# Fitting a minibinder to a carrier domain

This site on a carrier domain-containing protein poses a mixed chemical problem. Its helices expose hydrophobic side chains with charged groups close by, so a binder has to cover the greasy surface without stranding those charges away from water or a partner.

Target sequence: MSDILKKLQPIFQDIFEDDELLITAESNAATVEDWDSLAHITLIFAIEQEFEIKFALGELEAMKNVGDMVELMQTKLSE

Starting minibinder, 93 residues: GYQDVLDDLRARAEAIEEIRGYIEVGVHVMDGKPAFILRVYKEEEGLTFMVAVTKDGRAVLLPAKPLTPEHQRIADRARDAARAARDAWLANQ

The predicted pose of the binder on its target:
């Protein structure tokens, strides 16, 4: 499990109120219950604050799964 | 499509002098259900927040953590603007 993916676990667990939730690169709105648009935006804001990065709004729309999110985070953190 | 809503949201938010020029608007769609987003990132004043509104009546102001009283007043006006844009959108459905 990548280091970023490890750091994402508690954030997801908090937002979705499930301490046993385990997120993989394949996780998305179809595989995680209650992942609607508001949950997504809430999650993105929490990540931006924790990692001190900013996603462009077009980037938010383009994410298909957590794997995409991790790749984008890696890019942002290397800037 | 959604561009009319985005244009309206931007126009209403631009009426708020304190954030004029720092506004981004967008839409995120899941299962055909849009959430319209107003993001303000005014780094020089530490004023950063996001408002998301949905058709089903939910409107969320982020962050959940406290803002200064002045920043809270600005953010509340932005949330009111987003609600107004949603209400106009619902009226045209």
């Amino acid at each position: 499990m990548s280091d970023i993916l490890k750091k994402l676990q508690p954030i997801f667990q908090d937002i979705f109120e499930d301490d046993e939730l385990l997120i993989t690169a394949e996780s998305n709105a179809a595989t995680v219950e209650d992942w609607d648009s508001l949950a997504h935006i809430t999650l993105i804001f929490a990540i931006e604050q924790e990692f001190e990065i900013k996603f462009a709004l077009g980037e938010l729309e383009a994410m298909k799964n957590v794997g995409d999110m991790v790749e984008l985070m890696q890019t942002k953190l290397s800037e | 499509g959604y561009q009319d809503v985005l244009d309206d949201l931007r126009a209403r938010a631009e009426a708020i002098e304190e954030i004029r020029g720092y506004i981004e608007v967008g839409v995120h769609v899941m299962d055909g259900k849009p959430a319209f987003i107003l993001r303000v990132y005014k780094e020089e004043e530490g004023l950063t927040f996001m408002v998301a509104v949905t058709k089903d009546g939910r409107a969320v102001l982020l962050p959940a953590k406290p803002l200064t009283p002045e920043h809270q007043r600005i953010a509340d006006r932005a949330r009111d603007a987003a609600r107004a844009a949603r209400d106009a959108w619902l009226a045209n459905q």

Every structure and outcome here is computed, and none is measured.

The starting binder meets the target with four strands. Its I37, M50, A52, T54, V60 and L62 together cover target L38, I41, T42, F45 and L57. Binder E24, R39 and R58 form salt bridges with target K54, E48 and D36, respectively. Each mutant is made from and compared with the incumbent, the best design so far. Below, target residues are always marked as such, and all others are the binder's.

## 1. D31N

D31N ranks about level with the starting design, which remains the incumbent. This loop position makes no lasting contact as either acid or amide, which probably explains why removing the charge matters so little. L62 loses its contact with target T42 at no apparent cost.

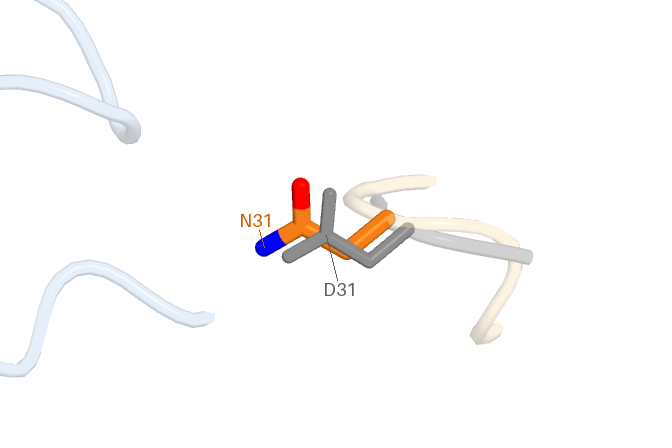
D31N, with the old side chain gray and the new one orange; target residues, blue in these close-ups, are too distant to appear here. Dashes in these pictures mark polar contacts in a single prediction; the description keeps to bonds found in a majority of the models.

## 2. A52L

A52L leaves predicted binding essentially unchanged and is not kept. On strand 3, alanine touches target I41, and leucine reaches target L38 as well. Meanwhile, K33 loses its backbone hydrogen bond to target S37, R39 leaves target L57, and L62 leaves target T42. The gain and losses may cancel.

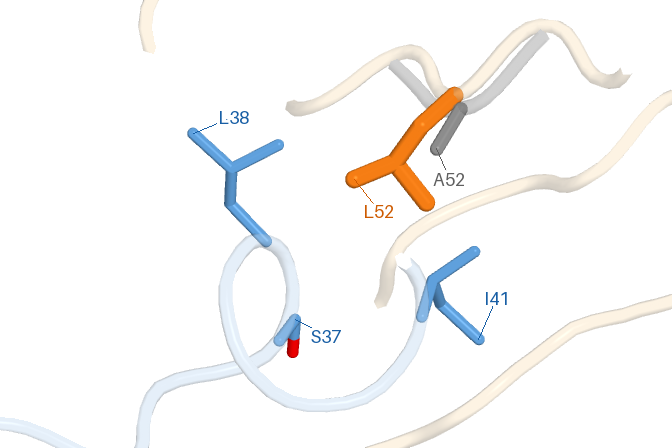
A52L beside target S37, L38 and I41.

## 3. A52M

A52M also ties with the incumbent, which stays. Flexible methionine reaches target L38 and I41, but the contacts from H28 and K33 to target S37 go, along with that from L62 to target T42. A longer side chain seems to be tolerated here without bringing any net benefit.

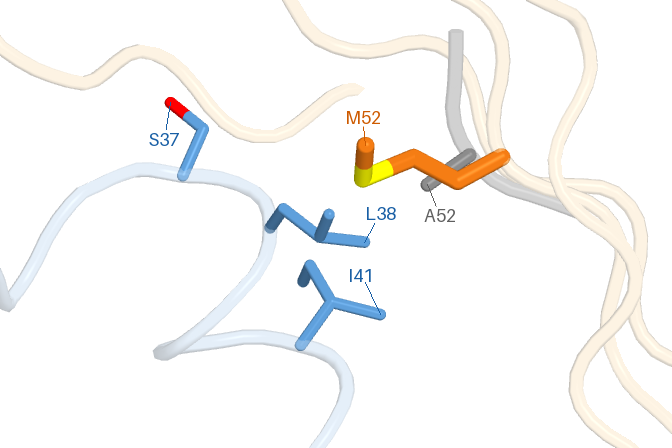
A52M with target S37, L38 and I41.

## 4. R39A

R39A is predicted to impair binding and is dropped. The strand 2 arginine forms a salt bridge with target E48, hydrogen-bonds to the backbone of target F55, and lies against target K54 and L57. With alanine, the binder cannot be placed reliably. Those interactions apparently outweigh any repulsion from the nearby target lysine.

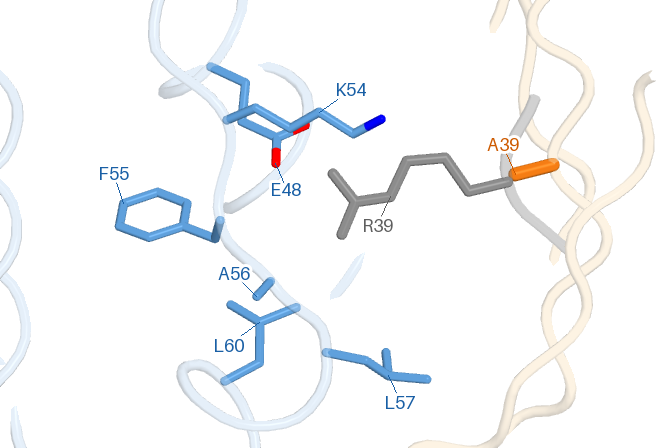
R39A among target E48, K54, F55, A56, L57 and L60.

## 5. Y41D

Y41D ranks far better and becomes the incumbent. The strand 2 tyrosine rests against target K54, whereas aspartate only grazes it. Elsewhere, E24 gains contact with target L57 and V29 makes a backbone hydrogen bond to target E61, while R39 leaves target L57.

A negative charge may suit the neighborhood of target K54 and binder R39, although the aspartate shows no salt bridge to the target. Removing the bulky ring might also let strand 1 settle. This swap cannot separate the two explanations.

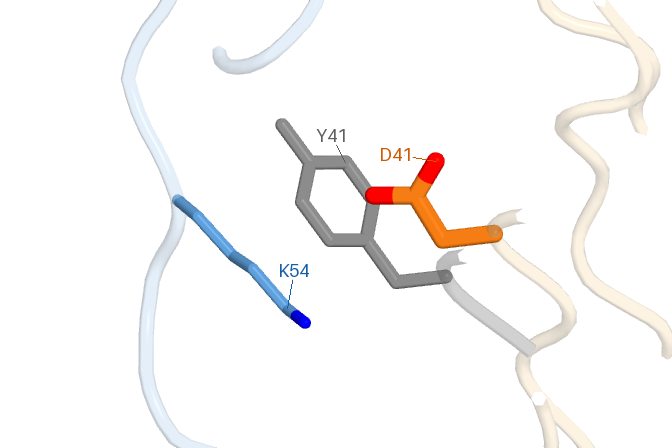
Y41D next to target K54.

## 6. V27A

V27A ranks lower, so valine stays. Either residue only brushes target E61 from strand 1. M30 even gains a backbone hydrogen bond to target S37, and A64 meets target F45, so the contacts do not explain the decline. Valine's stronger preference for strands may help hold the binder's shape.

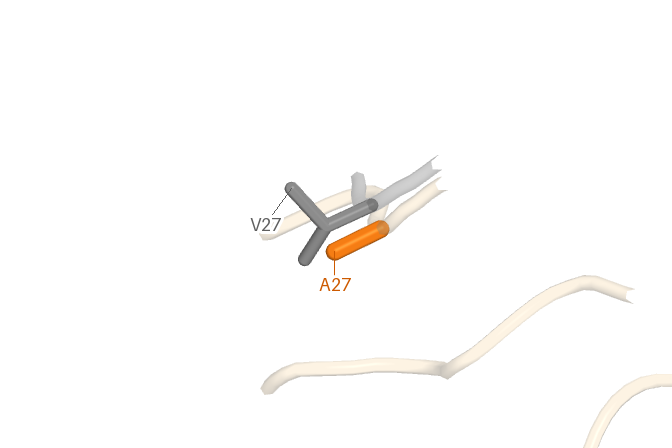
V27A, with no target residue near enough to draw.

## 7. L62S

The predicted effect of L62S is strongly negative, and it is discarded. From strand 4, leucine spans target I41, T42 and F45, while the small, polar serine hardly reaches even the phenylalanine. Losing this hydrophobic cover is the likely cause.

The disturbance spreads: E24 and I37 leave target L57, and V29 loses its bond to target E61. New contacts from H28 to target I41 and A35 to target S37 do not compensate.

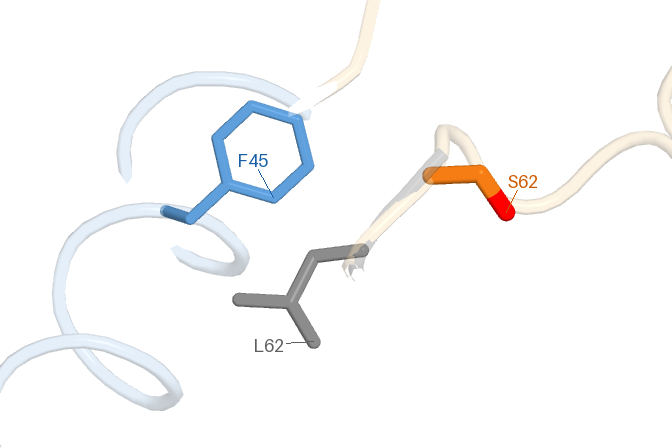
L62S near target F45, with the old binder overlaid on the new pose.

## 8. A52V

A52V ranks far worse, and alanine is retained. Valine adds target L38 to the existing contact with target I41, which H28 now also touches. However, M50 leaves target I41, T54 leaves target L38, and R58 loses its salt bridge to target D36.

Size alone is a poor explanation, since leucine and methionine are tolerated, albeit before Y41D. Valine branches right beside the backbone, where its bulk may be harder to accommodate.

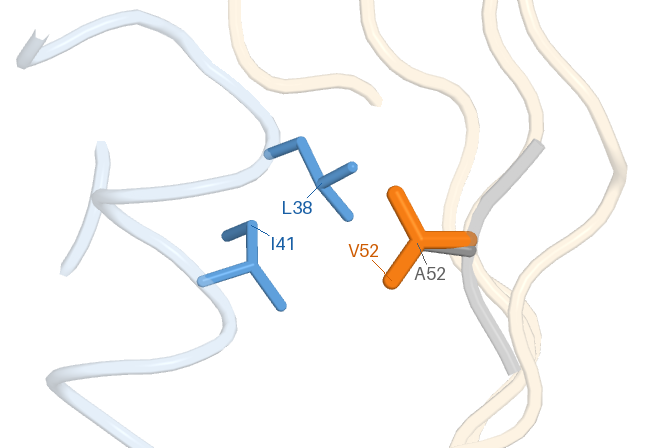
A52V alongside target L38 and I41.

## 9. H28V

H28V is predicted to improve binding and joins Y41D in the incumbent. Before the swap, this strand 1 histidine touches target S37, H40 and E61, hydrogen-bonding to the glutamate. Valine instead meets target I41 and L60, and M30 loses contact with target A29. Reaching those two aliphatic side chains appears to be worth more than the hydrogen bond.

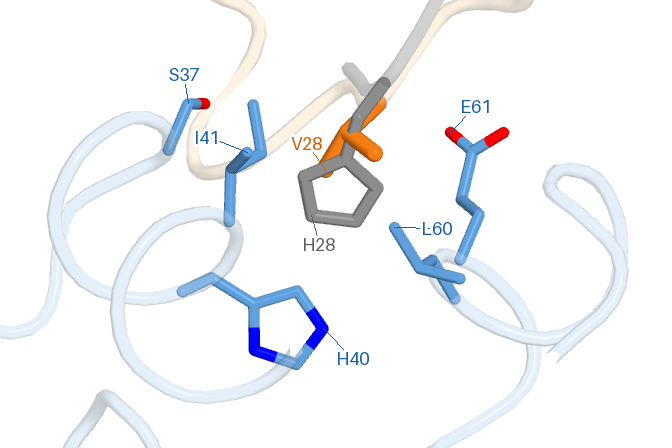
H28V amid target S37, H40, I41, L60 and E61.

## 10. G1S

G1S has a negative predicted effect and is left behind. Neither residue holds a contact with the target from the N-terminal loop. T54 loses touch with target L38, but the contacts offer no clear link between that loss and the swap.

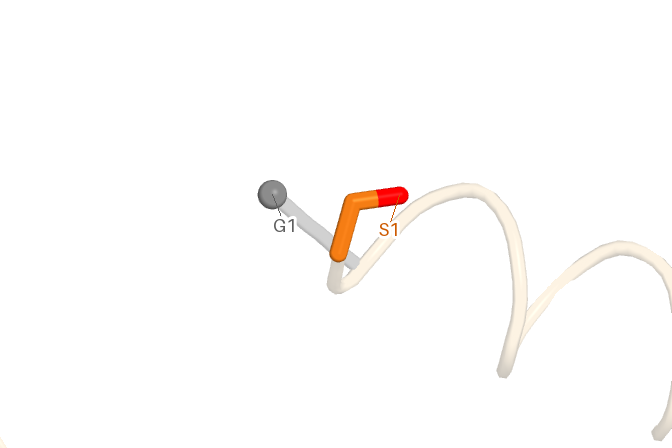
G1S, with the old binder superimposed on the new pose and no target residue in drawing range.

## 11. V25F

With V25F the design ranks far lower, so the incumbent stands. Valine and phenylalanine both merely skim target L57, leaving the drop unexplained by contacts. One possibility is that the large ring fits poorly within the binder's own fold around strand 1.

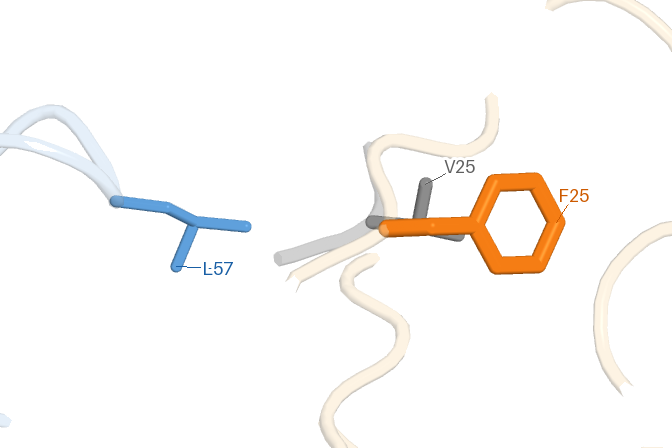
V25F close to target L57.

## 12. E24V

E24V is predicted to impair binding severely and is rejected. The strand 1 glutamate lies against target L57, while the valine mutant has no dependable modelled placement. A hydrophobic residue might seem a natural partner for leucine, but glutamate's reach or polar end evidently may matter more.

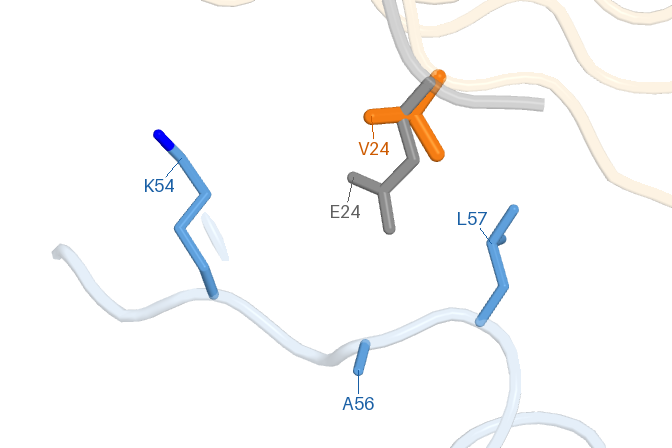
E24V with target K54, A56 and L57.

## 13. F49R

F49R ranks much worse and is not carried forward. Phenylalanine on strand 3 has only marginal contact with target F45, and arginine keeps none. V28 also leaves target L60, and V29 loses its backbone hydrogen bond to target E61. The ring may support the binding sheet in a way that a charged side chain cannot.

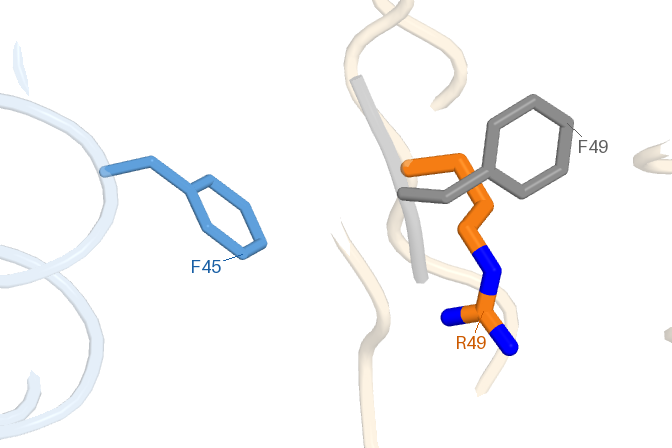
F49R near target F45.

## 14. G26V

G26V has a large negative predicted effect, so glycine stays. It sits on strand 1 at the very limit of contact with target L57, and with valine the arrangement of the complex becomes uncertain. Having no side chain here may leave the room that the target needs to approach the sheet.

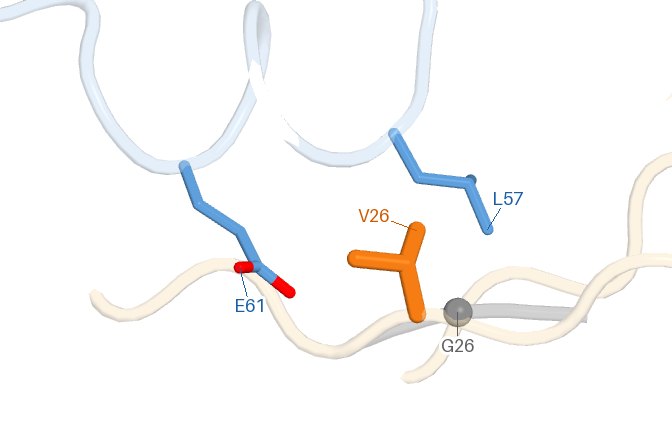
G26V beside target L57 and E61.

## 15. L62I

L62I ranks far lower and is dropped. Isoleucine keeps leucine's contacts with target T42 and F45 but misses target I41. T54 also leaves target L38, although A64 gains target F45 and Q49. Taken with L62S, this suggests that the position needs leucine's shape as well as its hydrophobicity.

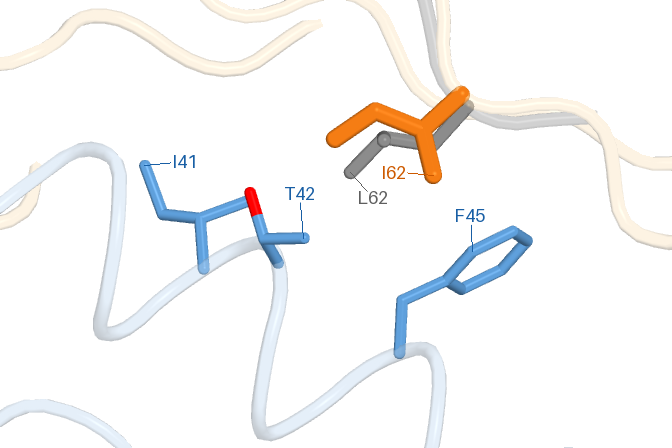
L62I against target I41, T42 and F45.

## 16. V28L

V28L ranks higher and becomes the incumbent, with Y41D retained. Leucine keeps valine's contacts with target I41 and L60 and recovers histidine's neighbors, target S37, H40 and E61. Its extra reach probably fills this space more completely. E24 also gains a hydrogen bond to the backbone of target L57, while K33 loses its backbone bond to target S37.

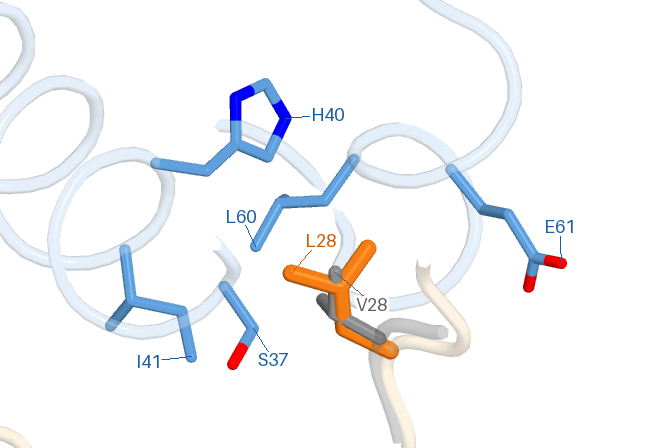
V28L among target S37, H40, I41, L60 and E61.

## 17. E24I

For E24I the predicted effect is sharply negative, and glutamate stays. It now both touches target L57 and bonds to its backbone, whereas isoleucine makes no stable contact. I37 also leaves target L57 and M50 leaves target I41, though K33 regains target S37 and A64 meets target Q49. As with valine, a branched hydrocarbon seems a poor substitute for the carboxylate.

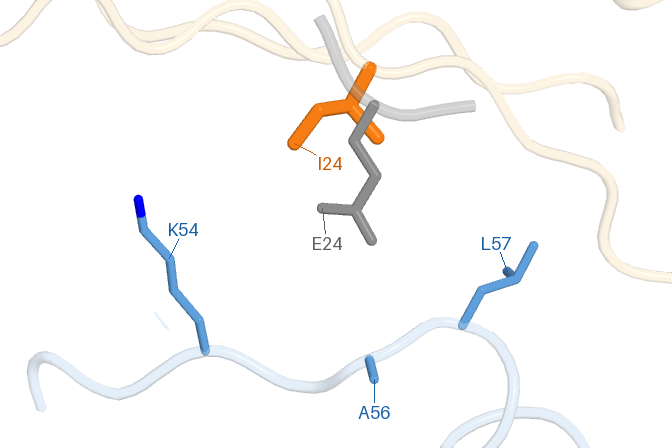
E24I alongside target K54, A56 and L57.

## 18. E24K

E24K ranks far worse than the incumbent and is discarded. Lysine lacks glutamate's hydrogen bond and only brushes target L57, and R39 loses its bond to the backbone of target F55. A new salt bridge from E43 to target K54 and the restored bond from K33 to target S37 do not make up the difference.

All three swaps at position 24 remove an acid near target K54, so negative charge may be part of what they lack.

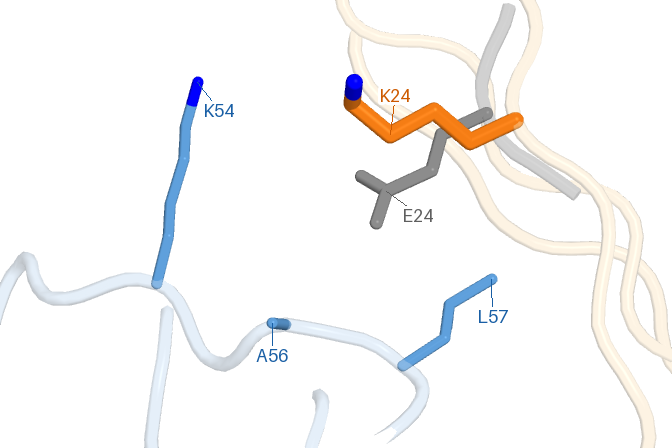
E24K near target K54, A56 and L57.

## 19. R39I

R39I is predicted to impair binding greatly, and arginine is kept. Isoleucine gives up the salt bridge to target E48, the bond to target F55 and the contact with target K54, for just a glancing touch on target L57. E24 loses its hydrogen bond too. Like alanine, isoleucine removes a like-charge pairing, but apparently sacrifices more valuable polar interactions.

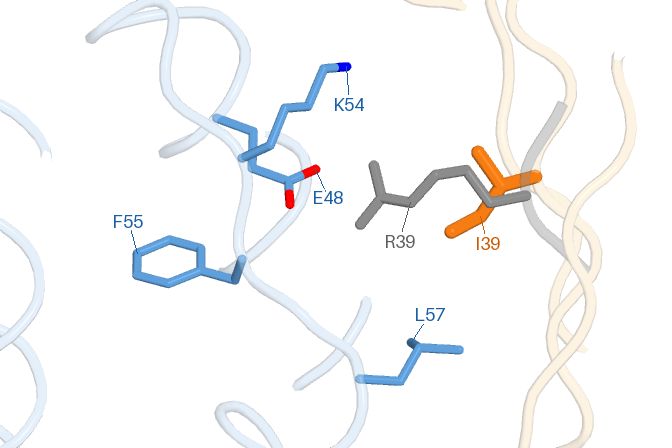
R39I with target E48, K54, F55 and L57.

## What this target wants from a binder

The best design overall is Y41D + H28L, with position 28 reached by way of valine. It ranks far better than the start, and its interface is predicted with confidence.

Final sequence: GYQDVLDDLRARAEAIEEIRGYIEVGVLVMDGKPAFILRVDKEEEGLTFMVAVTKDGRAVLLPAKPLTPEHQRIADRARDAARAARDAWLANQ

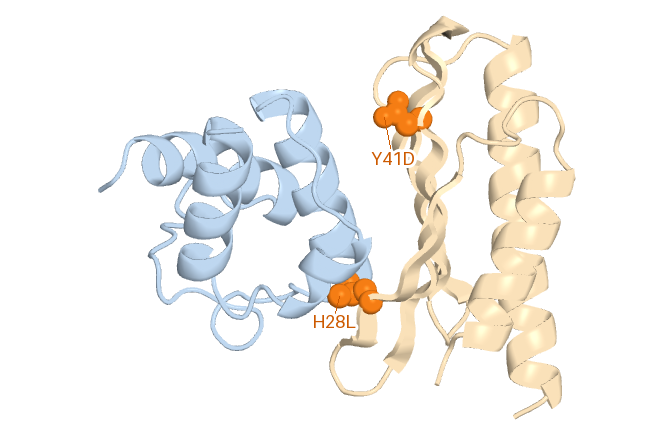
The final complex, with the target pale blue, the binder pale orange and the side chains of Y41D + H28L as orange spheres.

The predictions favor a closely fitted hydrophobic face. Leucine is the preferred residue among those tried at 28, where it reaches target I41, L60 and their polar neighbors, and at 62, where it spans target I41, T42 and F45. Position 52 accepts alanine and, in the starting design, leucine or methionine. M30, I37, M50, T54, V60 and the salt bridge from R58 to target D36 complete the modelled interface, though no swap tests them.

Along the target stretch from E48 to L57, the predictions favor specific polar groups. Arginine at 39 pairs with target E48, both it and glutamate at 24 hydrogen-bond to the target backbone, and aspartate is preferred to tyrosine at 41.

They disfavor replacing E24 or R39 with hydrophobic residues, reversing the charge at 24, putting valine at 26 or 52, and using serine or isoleucine at 62. They also favor keeping V25, V27 and F49, which scarcely meet the target but may hold the binding face in shape.